User: Which surface of the target does this nanobody cover? The target is a putative coenzyme PQQ synthesis protein D (PqqD) from Desulfamplus magnetovallimortis.

Target: MREKLGKKLCINNDLTWRDLNGELVVLNSKNGDYHMFNEVGRLIWLALVDNQNTSDIATSITESFEVDFDHALKDVQNFVHDIAQRGLLK

Starting nanobody: QVQLVETGGGLVQAGGSLRLSCATSGFTFSYYDMGWYRQAPGKERELVASISSDGSTNYADSVKGRFTISRDNAKNTISLEMNSLKPDDTAVYYCNIIGRLFFSENNWGQGTQVTVSS

Computed backbone of the complex, before any changes:
């Protein structure tokens, strides 16, 4: 079963977020940490929150930026790993 | 938070050697290409050496044959071995990720000063 690329990701329950000048601030209300996402990170985060899979997110990136699908998919995968390391996923 | 901490700089006479180190955290180090940059007073920051995630290296012509970049994925560090130093190598040296990040915080560390006297 191929879970890693198509798996449904669960956002940490303690997070809130809001737009700030086209970027995104994500706050962990439990420990007070915050994270500033740039435009690409904001796009990926909001799509994950909207329950999109990584392949669909990669397609959206190719529509918004000058990057092919394979590079966009790697970007999404790297983003997921980076936010997991930051404690932003369950 | 992404953090990059450079160490190993100092004052050295021309022809001498230094080894710089860069400790990283806050991102998945093994996935990213990394580089050493330098910035002399009044000049733009320039890339002097890079090392890809697979270990492939590249160097600016001005340092080729004298500098060696390496990485240690187990320790999340990169290093720059600098030999045959010249006064023109005098600069603040910085490490950073090469490629796309997703966070808007400033990633640049404070750098480490290298001063090469004649």
């Amino acid at each position: 079963m191929r879970e890693k690329l198509g798996k449904k990701l669960c956002i940490n329950n303690d997070l809130t977020w809001r737009d700030l000048n086209g970027e995104l601030v994500v706050l962990n209300s439990k420990n007070g940490d915050y994270h500033m996402f740039n435009e690409v990170g904001r796009l990926i985060w909001l799509a994950l929150v909207d329950n999109q899979n990584t392949s669909d997110i990669a397609t959206s990136i190719t529509e918004s930026f000058e990057v092919d699908f394979d590079h966009a998919l790697k970007d999404v995968q790297n983003f997921v790993h980076d936010i997991a390391q930051r404690g932003l996923l369950k | 938070q992404v953090q990059l901490v450079e160490t190993g700089g100092g004052l050295v006479q021309a022809g001498g050697s230094l080894r710089l180190s860069c400790a990283t955290s806050g991102f998945t180090f093994s996935y990213y290409d990394m580089g050493w940059y330098r910035q002399a007073p009044g000049k733009e920051r320039e890339l002097v050496a890079s090392i890809s995630s697979d270990g492939s290296t590249n160097y600016a012509d001005s340092v080729k044959g004298r500098f060696t970049i390496s990485r240690d994925n187990a320790k999340n560090t990169i290093s720059l071995e600098m030999n045959s130093l010249k006064p023109d190598d005098t600069a603040v040296y910085y490490c950073n990720i090469i490629g796309r990040l997703f966070f808007s915080e400033n990633n640049w560390g404070q750098g480490t000063q290298v001063t090469v006297s004649s």

Model: It covers a helical face running from the target's Asp75 to Arg86, a neighbouring helix bearing Val40 and Ile44, and the strand leading into Asn38. The binder's CDR1 lies against the helical face, while CDR3 spans helices and strand. Numbering is sequential along each chain, with no antibody scheme. All structures and outcomes here are computed predictions, not experimental measurements.

User: As a first step, do F27K and R100K make the binder stick better?

Model: No, predicted binding is worse. In the parent sequence, Phe27 in CDR1 hydrogen-bonds through its backbone to the target's Gln85, and Arg100 in CDR3 forms a salt bridge with Asp75. Lysine keeps that charge but lacks arginine's broad hydrogen-bonding tip. The variant cannot be placed reliably, so its contacts are unknown.

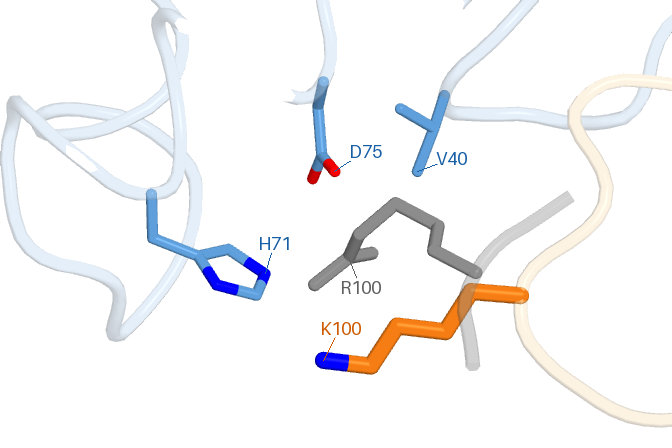
R100K near the target's Val40, His71 and Asp75, with the old side chain gray, the new one orange and target residues blue. The close-ups each come from a single predicted structure, whose polar contacts are dashed; the text goes by what most predictions agree on, which may be fewer bonds.

User: Rank F27N with F103Q against the parent sequence.

Model: The parent sequence is predicted to bind more strongly. Its Phe103, in CDR3, rests against the target's Phe37, Asp82 and Arg86. Both mutations trade rings for polar amides, possibly sacrificing packing, but no dependable structure emerges.

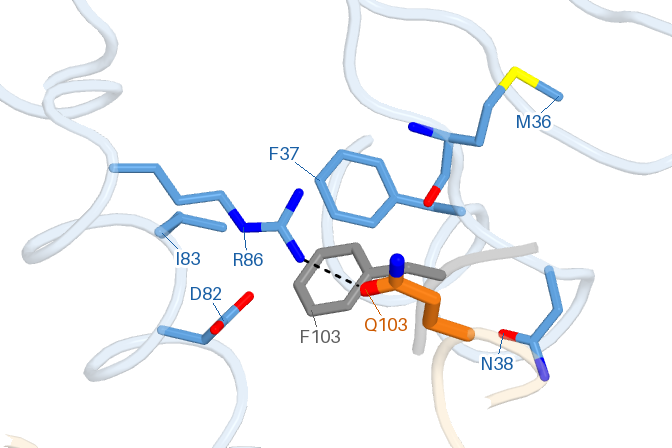
F103Q beside the target's Phe37, Asp82 and Arg86.

User: Would R100Y with S104G bind weaker or stronger?

Model: Weaker, by prediction. Tyrosine cannot form Arg100's salt bridge, and glycine lacks the hydroxyl with which Ser104, in CDR3, bonds to the target's Glu23. Either loss could matter, and the variant's position is uncertain.

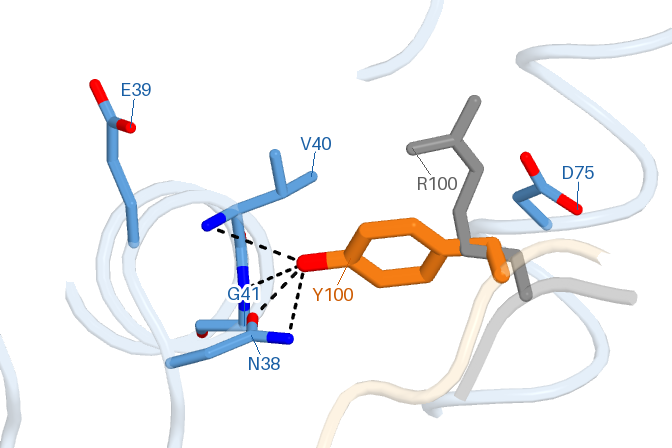
R100Y near the target's Asn38, Val40 and Asp75.

User: How do L101T and F102Q alter the interaction?

Model: The modelled interaction is greatly diminished. Both CDR3 residues normally hydrogen-bond through their backbones to the target's Asn38, and Phe102 nestles among Val40, Ile44, Asp75, Asn78 and Phe79. Glutamine probably suits that largely hydrophobic pocket poorly, though no trustworthy arrangement confirms this and threonine may contribute.

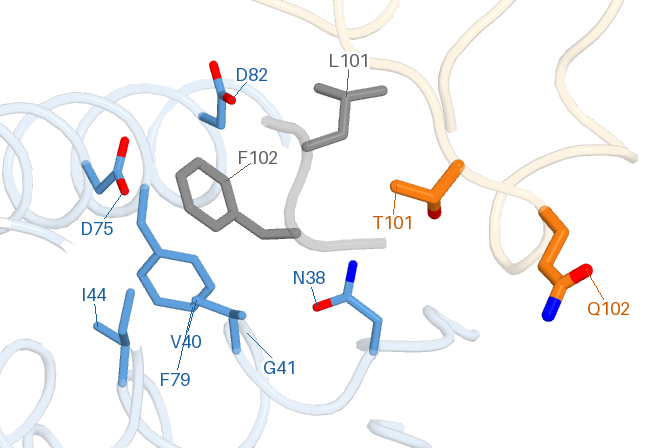
F102Q and L101T, overlaid on the earlier pose, near the target's Asn38, Val40, Ile44 and Phe79.

User: Do G26A and R100Y improve affinity?

Model: No, predicted affinity drops. Gly26 in CDR1 only grazes the target's Gln85 and Arg86, while tyrosine again removes the charge facing Asp75. That shared loss is a reasonable suspect, but the binding geometry is unresolved.

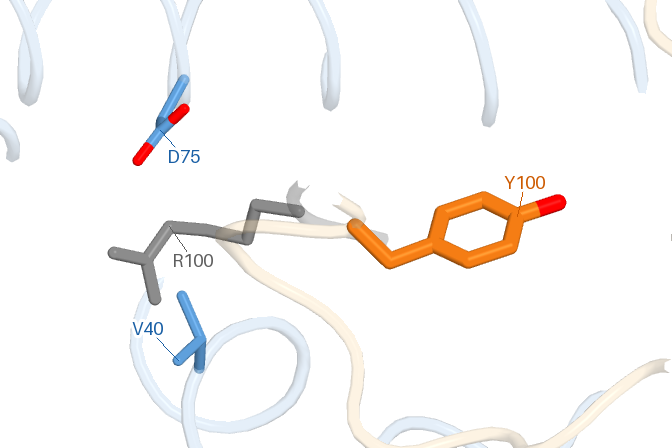
R100Y, overlaid on the earlier pose, beside the target's Val40 and Asp75.

User: Does the binder hold on better with T28N and F102Q?

Model: No, binding is expected to worsen. Thr28 in CDR1 uses both backbone and side chain to hydrogen-bond with the target's Asp82 and Gln85. Asparagine may disturb that fit while glutamine removes the pocket's ring, but the variant has no clear placement.

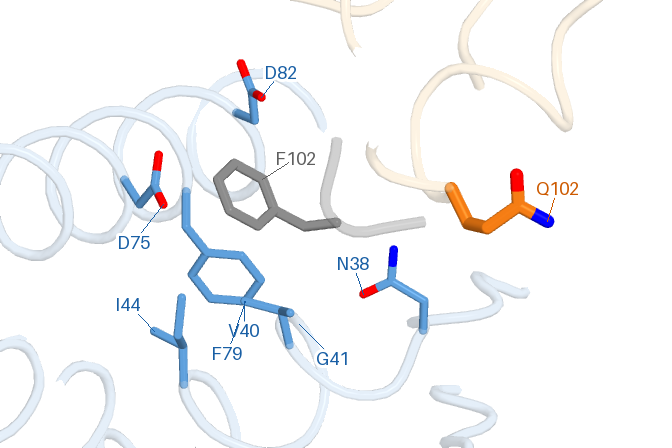
F102Q, overlaid on the earlier pose, among the target's Val40, Ile44 and Phe79.

User: Which binds more strongly, the parent sequence or Y32S with S104V?

Model: The parent sequence, according to the prediction. Tyr32 in CDR1 leans on the target's Asn78 and hydrogen-bonds to Asp82. Serine may be too short to do so, and valine has no hydroxyl for Glu23. Where the variant sits is unclear.

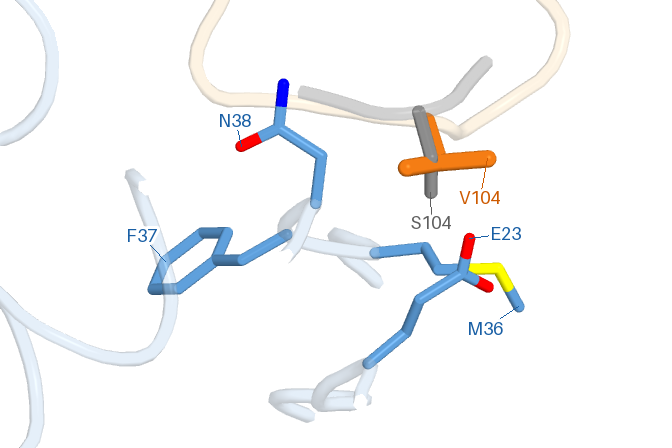
S104V near the target's Glu23, Met36 and Asn38.

User: Would F27P with F103Y be weaker or stronger?

Model: Most likely weaker, as modelled. Proline constrains the CDR1 backbone near the target's Gln85, and tyrosine adds a hydroxyl to the ring beside Phe37. Without a reliable complex, neither can be blamed. Every step so far leaves the starting design as the parent sequence.

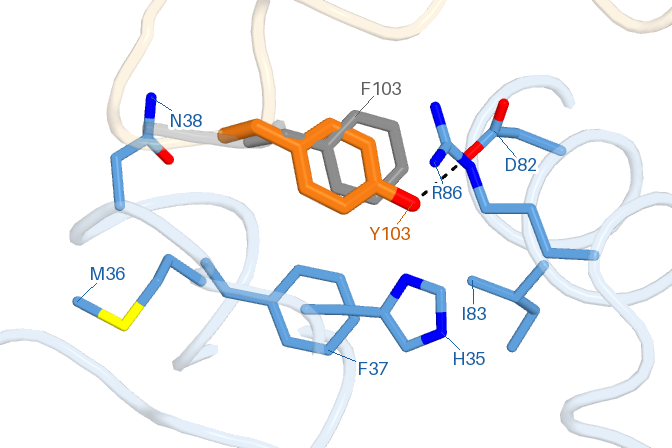
F103Y beside the target's Phe37, Asp82 and Arg86.

User: What do Y31H and S104N do to the interaction?

Model: The predicted interaction is enhanced. His31 in CDR1 keeps tyrosine's contact with the target's His81 and adds a hydrogen bond to Asn78. Asn104 preserves serine's bond to Glu23, backbone pairing with Met36 and contact with Asn38, while the binder's Phe102 now also touches Gly41. Compact polar side chains seem to suit both spots, though credit cannot be divided. Both mutations join the parent sequence.

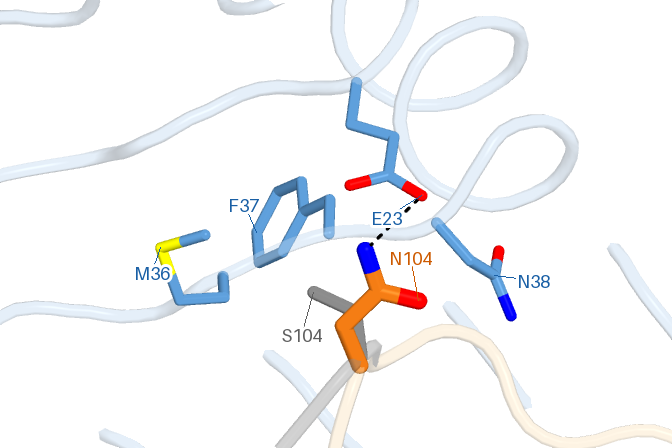
S104N near the target's Glu23, Met36 and Asn38.

User: Does affinity improve with F27Y and L101H?

Model: Yes, computed affinity improves. Phe27 now only brushes the target's Asp82 and Gln85, whereas Tyr27 hydrogen-bonds to the former and rests on the latter. His101 keeps leucine's backbone bond to Asn38. The binder's Phe103 gains contact with His35, while its Thr28 loses His81 and its bonds to Asp82. The new hydroxyl may help, but the mutations are judged together, and both are kept.

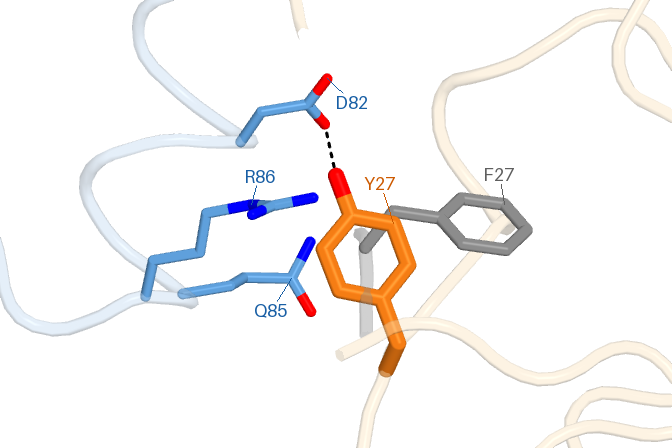
F27Y, with the old binder overlaid on the new pose, near the target's Asp82, Gln85 and Arg86.

User: Does H31Y alone make the binder stick better?

Model: No, predicted binding is far worse. His31 at this point just touches the target's His81; tyrosine also hydrogen-bonds to Asn78 and the Gln77 backbone, and the binder's Arg100 gains a salt bridge with Asp82. However, Tyr27 loses its hold on Asp82 and Gln85, and Thr28 loses its backbone bond to Gln85. The larger ring may shift CDR1 at a cost its new bonds cannot repay. His31 stays.

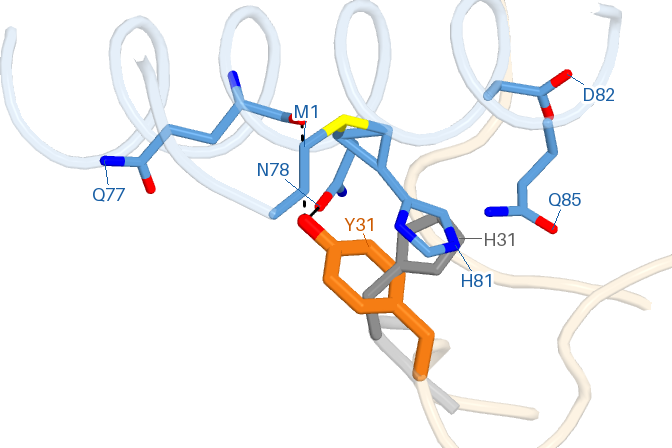
H31Y near the target's Gln77, Asn78 and His81.

User: How does Y27G with F103H rank against the parent sequence?

Model: The parent sequence is predicted to be much stronger. Glycine removes the side chain meeting the target's Asp82 and Gln85, and histidine offers a more polar ring where Phe103 lies against His35, Met36, Phe37 and Arg86. Both could cost packing, although the variant's pose is undetermined.

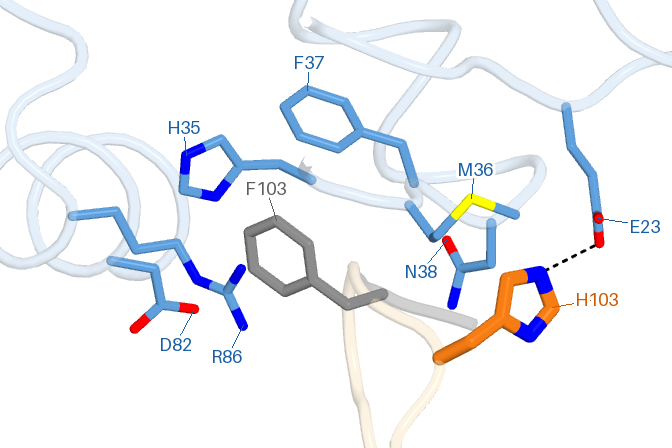
F103H beside the target's His35, Met36, Phe37 and Arg86.

User: Would N104R bind weaker or stronger?

Model: Much weaker, the prediction suggests. Arginine turns asparagine's hydrogen bond with the target's Glu23 into a salt bridge and retains the backbone pairing with Met36. Yet the binder's Thr28 loses its bond to Gln85, and Phe103 trades His35 for Asp82. The long side chain may nudge the binder out of place, though the contacts hardly explain so large a drop.

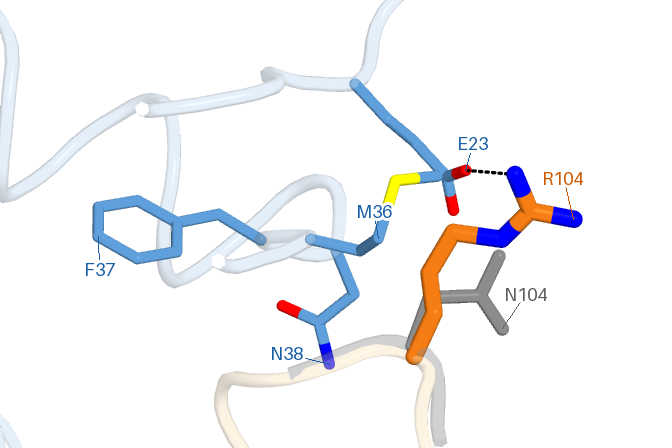
N104R near the target's Glu23, Met36 and Asn38.

User: How does Y32R change the interaction?

Model: The modelled interaction is enhanced. Arginine keeps tyrosine's contact with the target's Asn78 and replaces the hydrogen bond to Asp82 with a salt bridge. As the only mutation, it earns the credit, probably by bringing a positive charge within reach of that carboxylate. It enters the parent sequence.

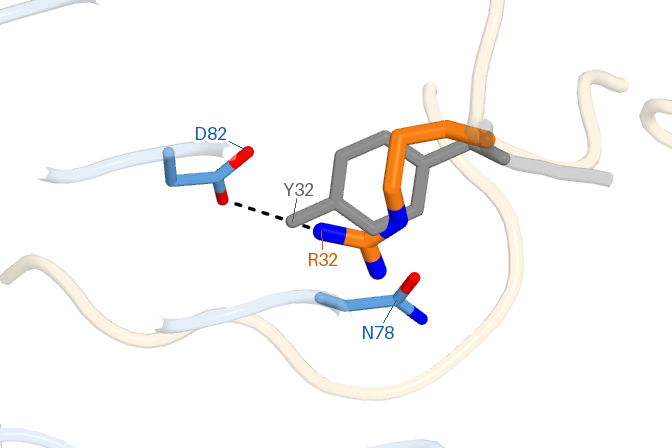
Y32R beside the target's Asn78 and Asp82.

User: Does F102I improve affinity?

Model: No, predicted affinity falls sharply. Phe102 fills the pocket lined by the target's Val40, Gly41, Ile44 and Phe79. Isoleucine is hydrophobic too, but smaller and branched, and gives no convincing complex. The pocket seems to need the ring's size and flat shape.

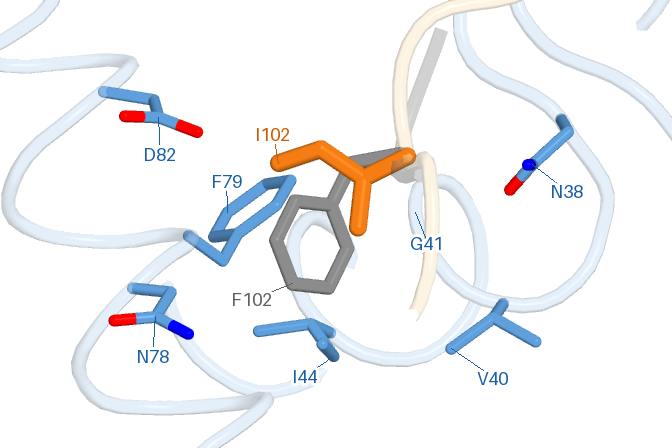
F102I among the target's Val40, Gly41, Ile44 and Phe79.

User: Do Y27W and R32A help the binder stick?

Model: No, computed binding is far worse. Alanine forfeits Arg32's salt bridge with the target's Asp82, and tryptophan adds bulk where Tyr27 meets Gln85. The lost charge is a plausible cause, but the variant cannot be positioned with confidence.

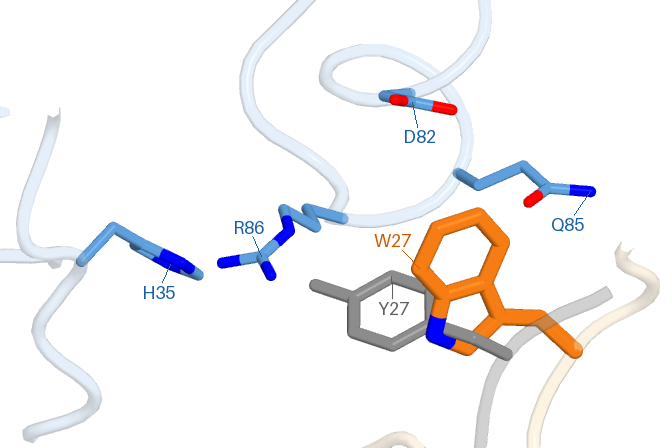
Y27W near the target's Asp82, Gln85 and Arg86.

User: Rank H31T with F103W against the parent sequence.

Model: The parent sequence is expected to bind far more strongly. Thr31 exchanges histidine's contact with the target's His81 for a hydrogen bond to Asn78. Trp103 reaches Ile83 and hydrogen-bonds to Asp82 but leaves Met36. The binder's Thr28 gains His81 and again loses its Gln85 bond. The binder may be shifting unfavorably, and either mutation could be responsible.

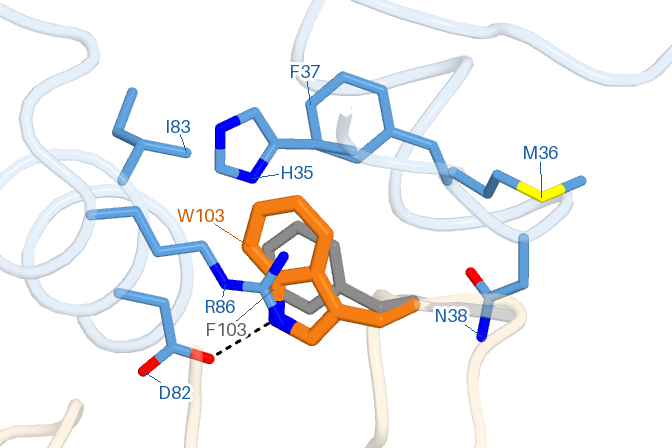
F103W near the target's His35, Phe37, Asp82, Ile83 and Arg86.

User: Which design is best overall, and what does this target want?

Model: The best carries F27Y, Y31H, Y32R, L101H and S104N. It is predicted to bind far better than the start, with moderate confidence in its interface.

Final nanobody: QVQLVETGGGLVQAGGSLRLSCATSGYTFSHRDMGWYRQAPGKERELVASISSDGSTNYADSVKGRFTISRDNAKNTISLEMNSLKPDDTAVYYCNIIGRHFFNENNWGQGTQVTVSS

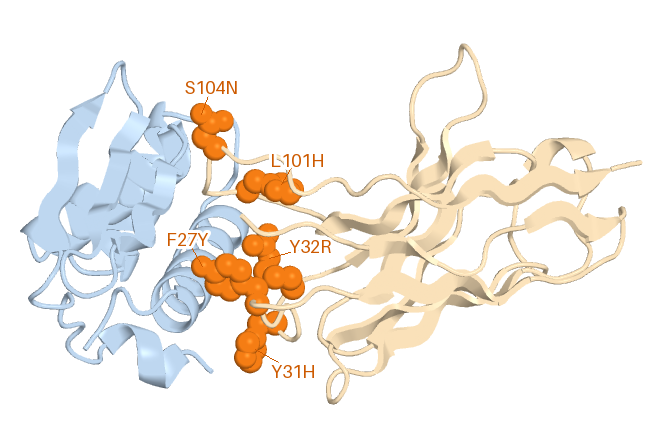
The final complex, with the target pale blue, the binder pale orange and side chains that differ from the start as orange spheres.

The predictions favor a CDR3 anchored by Phe102 in the hydrophobic pocket, with backbone bonds from positions 101, 102 and 104 to the target's Asn38 and Met36. They also support Phe103 against Phe37 and Arg100 against Asp75, though these are only ever replaced alongside another mutation. Position 104 suits a compact polar side chain facing Glu23, and the binder's Glu105, never varied, pairs with Arg86.

In CDR1, they favor arginine at 32 for the target's Asp82, histidine at 31 beside His81 and, less certainly, tyrosine at 27 beside Gln85. They disfavor isoleucine or glutamine at 102, arginine at 104 and a return to tyrosine at 31. Extra bonds alone are a poor guide: the variants that gain them while losing the binder's Thr28 backbone bond to Gln85 are all predicted to bind far worse.